# Side-chain swaps in a minibinder against a carboxymuconolactone decarboxylase-like protein

Target sequence: MRLSPLDREDLSTEQQAVLDAIEQGPRGASSPGIGMIGPFGCWVRAPKVGHAVQALGEAIRFDGSLPENIKEIAICTVGIHYRSKFEFSAHRRLALKAGVAEAALDQMVAGESPDLARDELLSFTIASQLVNQHDILDGTYALGVDAFGEEGMIELVATIGYYCLISTTLNAFKIPLADGMRDPFPEDET

Starting binder sequence: MTREEREKIVLNQVKNLISLYKIDGKKQRIHVLDAFEQLISQNADDVSDEFIEKVEKMIEEAMQ

The target is a carboxymuconolactone decarboxylase-like domain-containing protein from Pseudomonadota. The site includes a loop from G111 to D115, a helical face running from R118 to Q133, and the loop residue L137, which leads into a helical stretch from D138 to D146. The 64-residue binder lays helix 1 mainly against the first two and helix 2 against the rest. Residues numbered above 100 are always the target's, and all others are the binder's.

Every structure and outcome here is a computed prediction, with nothing measured at the bench. Each mutant is made from, and compared with, the working design, meaning the best one so far.

## 1. Q38K

Q38, on binder helix 2, rests against target L137 and hydrogen bonds to the backbone of D138. With lysine here, the mutant is predicted to bind more weakly. K38 only grazes those two residues, and binder A35 loses its contact with L137. The likely cost is a looser hold on this corner of the site, and Q38 stays.

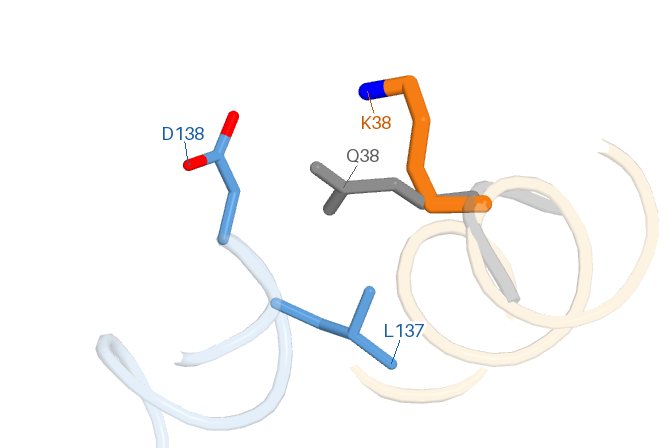
Q38K beside target L137 and D138, with the old side chain in gray, the new one in orange and target residues in blue. Throughout, dashed lines are the polar contacts of just the one model drawn; a bond that most other predictions lack is treated as absent in the text.

## 2. I23W and A35L

I23 on helix 1 touches target R118, while A35 on helix 2 sits against L137 and G139. The predicted effect of enlarging both is strongly negative. W23 reaches A117 as well as R118, and L35 keeps the alanine's partners. Elsewhere, binder Q13 moves from Q129 to Q133, and N16 loses its packing against T125 as L20 gains it. The added bulk may shift how the binder sits, though neither swap can be blamed alone. Both are dropped.

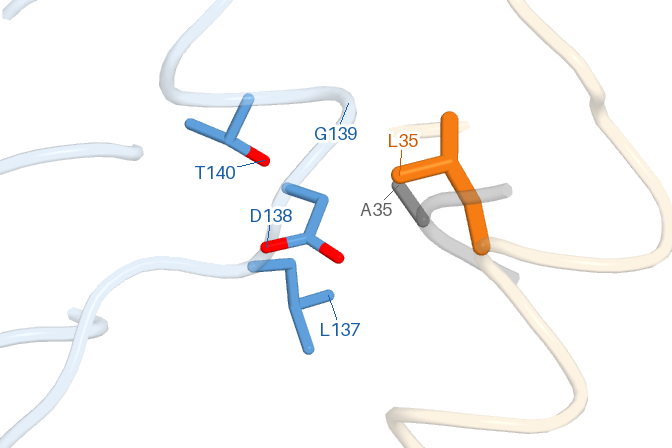
A35L with target L137, D138, G139 and T140.

## 3. I23W and Q38H

Tryptophan again replaces the isoleucine beside target R118, and histidine replaces the glutamine that holds L137 and the D138 backbone. This mutant is a far poorer predicted binder and is set aside. Its placement on the target is too uncertain for contacts to be read. I23W is common to this pair and the previous one, which makes it suspect without isolating it.

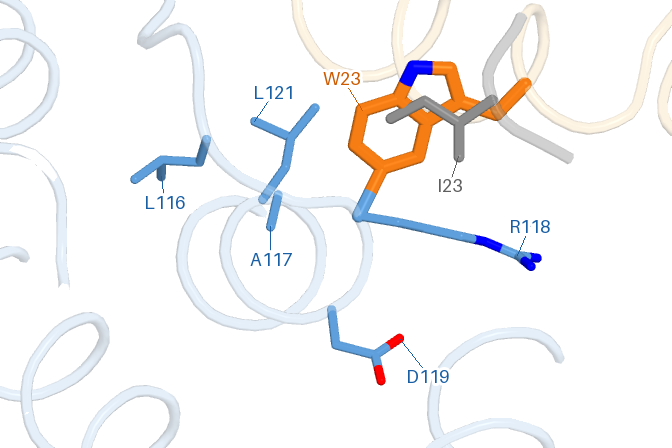
I23W among target L116, A117, R118, D119 and L121.

## 4. A35E

The methyl group lying against target L137 and G139 gives way to a longer, acidic side chain. Predicted binding weakens. E35 keeps both contacts and adds hydrogen bonds to the G139 and T140 backbones and the T140 side chain. As with the A35L pair, however, Q13 leaves Q129 and N16 loses its packing against T125. A larger residue at 35 may disturb helix 1 by more than the local bonds repay, so alanine remains.

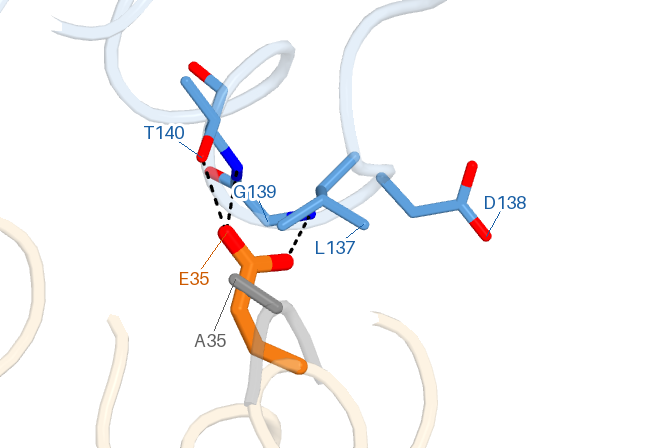
A35E next to target residues L137 through T140.

## 5. N16L and Q38F

N16 hydrogen bonds to target S113 and T125 while nestling against L121, F124 and T125, and Q38 holds L137 and D138. Making both hydrophobic has a large negative predicted effect. The modelled complex is not reliable enough to show where the new side chains go. Losing hydrogen-bonding amides on both helices is a plausible cause, but their shares cannot be separated, and neither swap is kept.

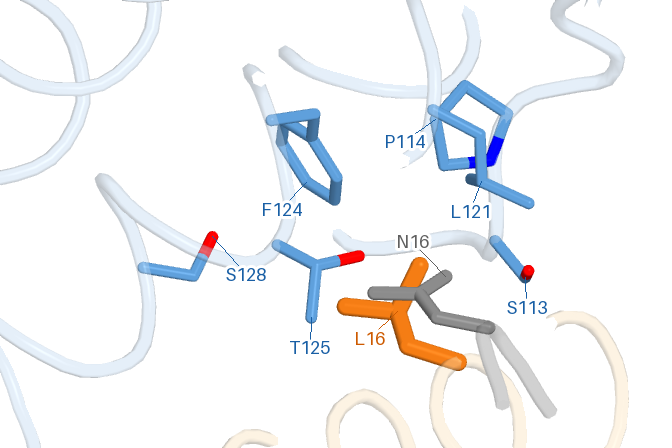
N16L surrounded by target S113, P114, L121, F124, T125 and S128.

## 6. Q38S

Serine keeps position 38 polar but shortens the side chain that reaches target L137 and the D138 backbone. The result is a poorer predicted binder. S38 makes only glancing contact with L137, the hydrogen bond is gone, and A35 again loses L137. Since a long replacement and a short one behave alike, glutamine probably offers a useful combination of reach and hydrogen bonding. It is retained.

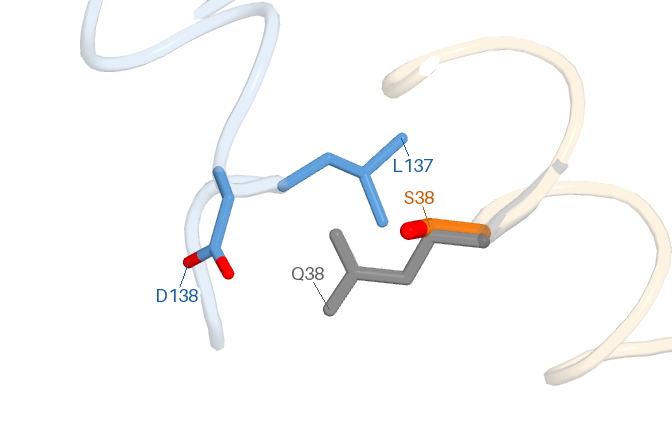
Q38S alongside target L137 and D138.

## 7. S19F

S19, on helix 1, only brushes target L121. With phenylalanine in its place, the mutant is predicted to bind much more weakly and is discarded. The ring does settle against L121, but neighbouring N16 loses its packing against T125. A bulky, nonpolar group may fit badly this close to the target's polar loop.

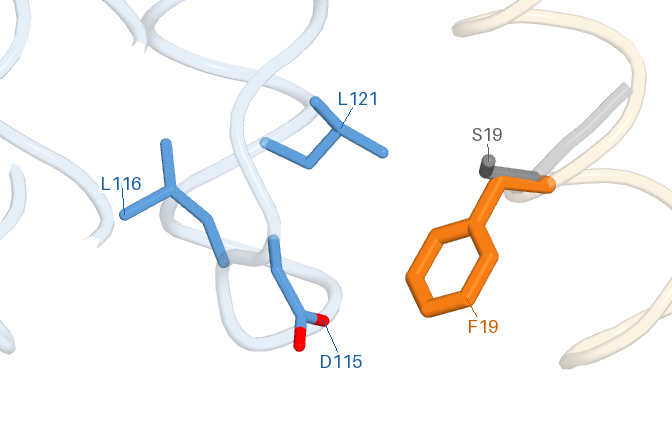
S19F near target D115, L116 and L121.

## 8. S19L and L39Y

Leucine replaces the serine at the edge of target L121, and tyrosine replaces L39, which leans on L137. The predicted effect is strongly negative. L19 contacts L121, and Y39 spans Q133 and L137, but the Q13 hydrogen bond to Q129 and the N16 packing against T125 are lost. Either swap could be unsettling helix 1, and the starting sequence remains the working design.

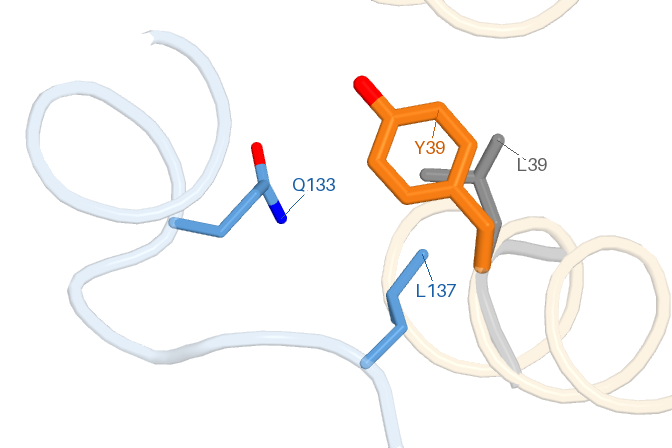
L39Y with target Q133 and L137.

## 9. Q13N and S19K

Q13, which lies against target Q129 and hydrogen bonds to it, is shortened by one carbon, while S19, scarcely in contact with L121, becomes lysine. This mutant is predicted to bind more tightly. N13 hydrogen bonds to both Q129 and Q133, and binder I9 picks up Q133. K19 lies along L121, forms a salt bridge with D115, and hydrogen bonds to the S113 side chain and the backbones of S113 and P114.

Lysine seems suited to this spot because its carbon chain can cover the leucine while its charged tip engages the loop, which phenylalanine and leucine cannot do. Still, neither swap is tested alone, so the credit belongs to the pair. Both enter the working design.

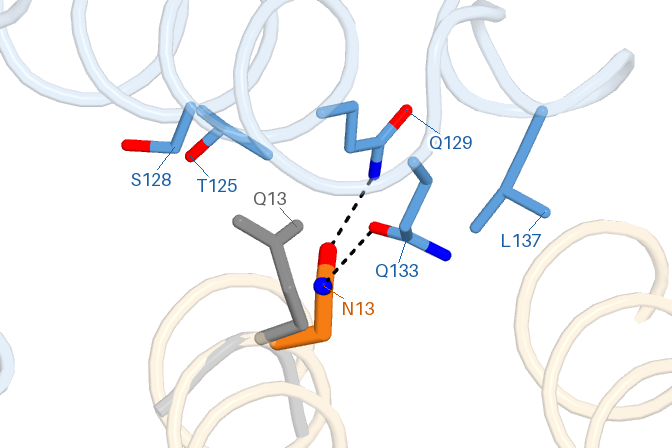
Q13N facing target T125, S128, Q129, Q133 and L137.

## 10. D24Y

D24, in the loop between binder helices 1 and 2, lies against target R118 and forms a salt bridge with it. Tyrosine here makes a better predicted binder. Y24 keeps contact with R118 and extends to L143. Elsewhere, L20 gains T125, N43 hydrogen bonds to Q133, and N13 settles against Q129 while giving up its bond to Q133. Q28 also loses its bond to D146. A ring bridging two target helices may be worth more than the ion pair it replaces. D24Y joins Q13N and S19K in the working design.

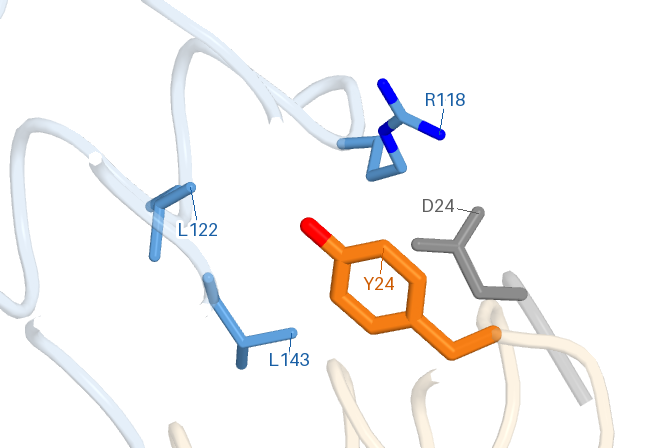
D24Y with target R118, L122 and L143.

## 11. Q28K

In the working design, Q28 on helix 2 touches target L143. Lysine leaves predicted binding about the same. K28 forms a salt bridge with D146 but also comes near the positive charge of R118, so attraction and repulsion may roughly cancel. The swap is not taken up.

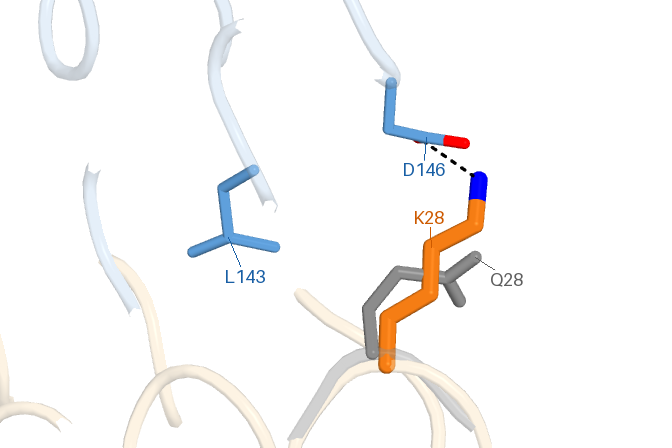
Q28K beside target L143 and D146.

## 12. Q28E

The same glutamine against target L143 now becomes an acid. The predicted effect is neutral, and E28 simply keeps the L143 contact. With neither charge making a clear difference, this position appears tolerant. Q28 stays.

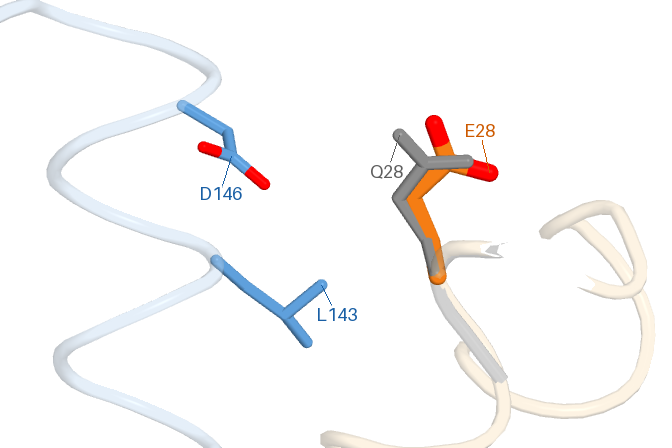
Q28E beside target L143 and D146.

## 13. N12Q

N12 on helix 1 hydrogen bonds to the backbone of target G111. Lengthening it gives a comparable predicted binder. Q12 keeps that bond, adds one to the E112 backbone, and touches E112 and F124. These extra contacts do not explain the flat result, and the working design keeps N12.

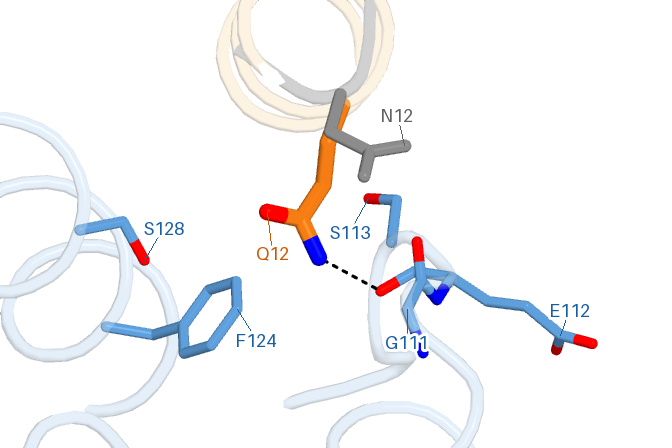
N12Q among target G111, E112, S113, F124 and S128.

## 14. V14A

V14 is on helix 1 but has no consistent contact with the target. The alanine mutant is predicted to bind about as tightly as the working design. A14 makes no lasting contact either, as expected of a position outside the interface, and the swap is left behind.

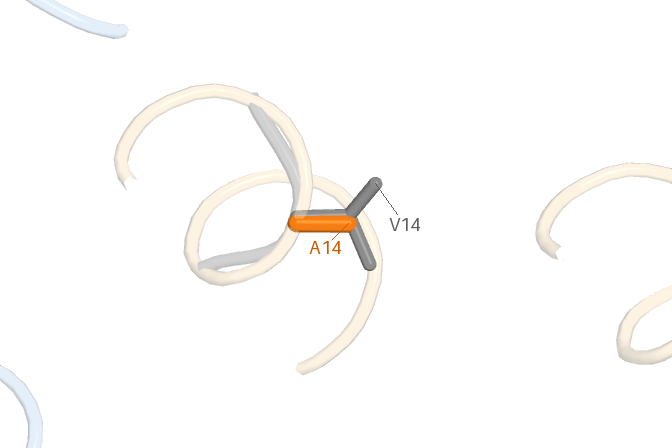
V14A, with no target residue near enough to be drawn.

## 15. D34N

D34 on helix 2 hydrogen bonds to the backbone of target G139 and sits near another acid, D138. Removing its charge has no clear predicted effect. N34 escapes the repulsion but also loses the hydrogen bond, so the two changes may offset each other. D34 is retained.

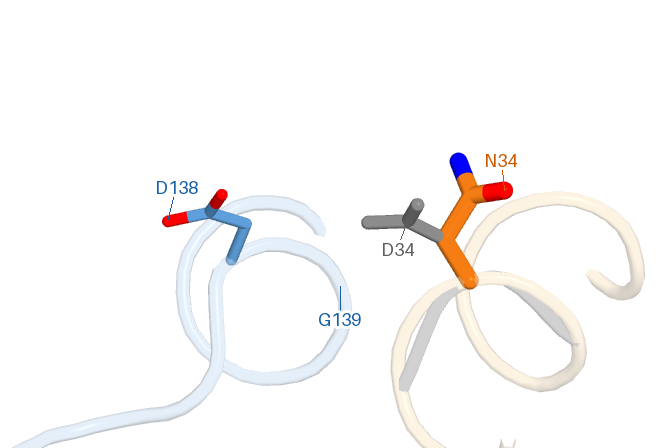
D34N near target D138 and G139.

## 16. N12Q and Q28E

Two earlier swaps are combined, at the asparagine bonded to target G111 and the glutamine touching L143. Predicted binding is essentially unchanged. Q12 again adds E112 and F124, and E28 stays on L143, while binder L20 loses L122. The swaps seem to offer no more together than apart, and neither is carried forward.

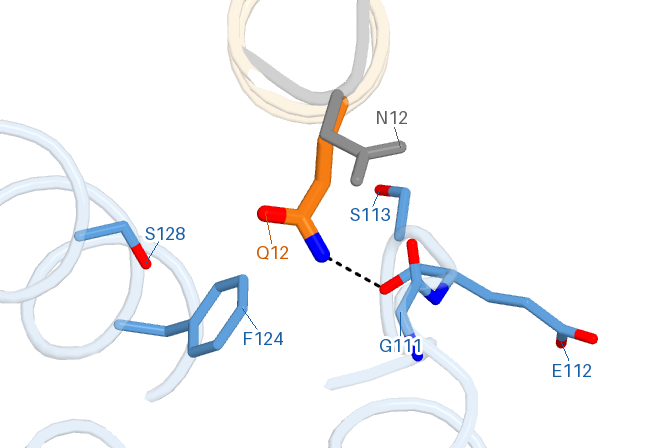
N12Q in the double mutant, with target G111, E112, S113, F124 and S128.

## 17. K15N

K15 on helix 1 rests against target S113. With asparagine, the mutant is neither a better nor a poorer predicted binder. The shorter side chain hardly reaches S113, suggesting that this contact contributes little. K15 stays.

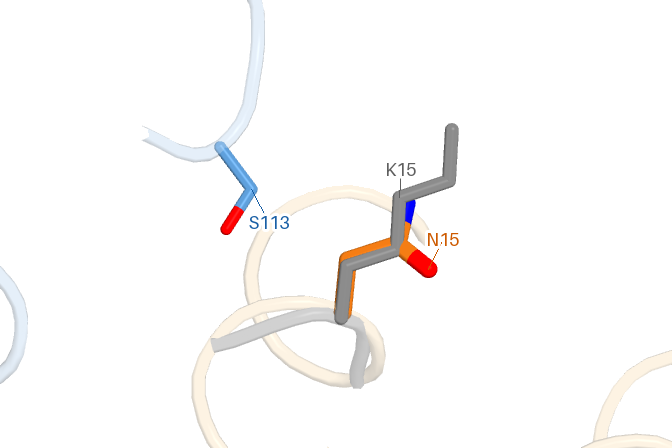
K15N next to target S113.

## 18. I23E

Glutamate replaces the isoleucine lying against target R118. The predicted effect is neutral. E23 still touches R118, but no salt bridge appears despite the opposite charges. It probably just stands in for the isoleucine's packing, and it is not adopted.

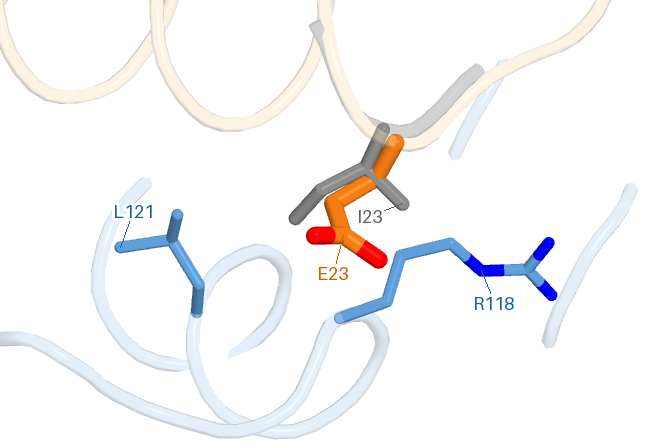
I23E with target R118 and L121.

## The final design and what the target favors

The best design is mutant 10, which carries Q13N, S19K and D24Y. It is a far better predicted binder than the starting sequence, and its interface is modelled with confidence.

Final binder sequence: MTREEREKIVLNNVKNLIKLYKIYGKKQRIHVLDAFEQLISQNADDVSDEFIEKVEKMIEEAMQ

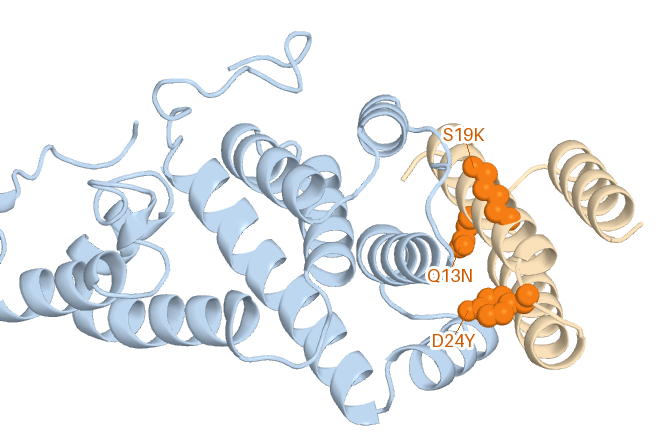
The whole final complex, with the target in pale blue, the binder in pale orange and the side chains that differ from the start as orange spheres.

Along binder helix 1, the predictions favor polar side chains that also pack: an amide at 13 against target Q129, asparagine at 16 among S113, L121, F124 and T125, and lysine at 19 reaching across L121 to the S113–D115 loop. The evidence for N13 and K19 is joint. L20 supplies hydrophobic contact beside them, and tyrosine at 24 links R118 to L143. On helix 2, the predictions favor a small residue at 35 and glutamine at 38, holding the L137–G139 corner, flanked by contacts from H31 and L39.

Positions 12, 14, 15, 28 and 34 tolerate the swaps tried, and 23 accepts glutamate, all without predicted gain. The predictions argue against large hydrophobic residues at 19, larger side chains at 35 and replacing Q38. I23W, N16L and L39Y also warrant caution, though each appears only in double mutants. Added contacts tend not to improve predicted binding when they come at the expense of helix 1's seat on T125 and Q129.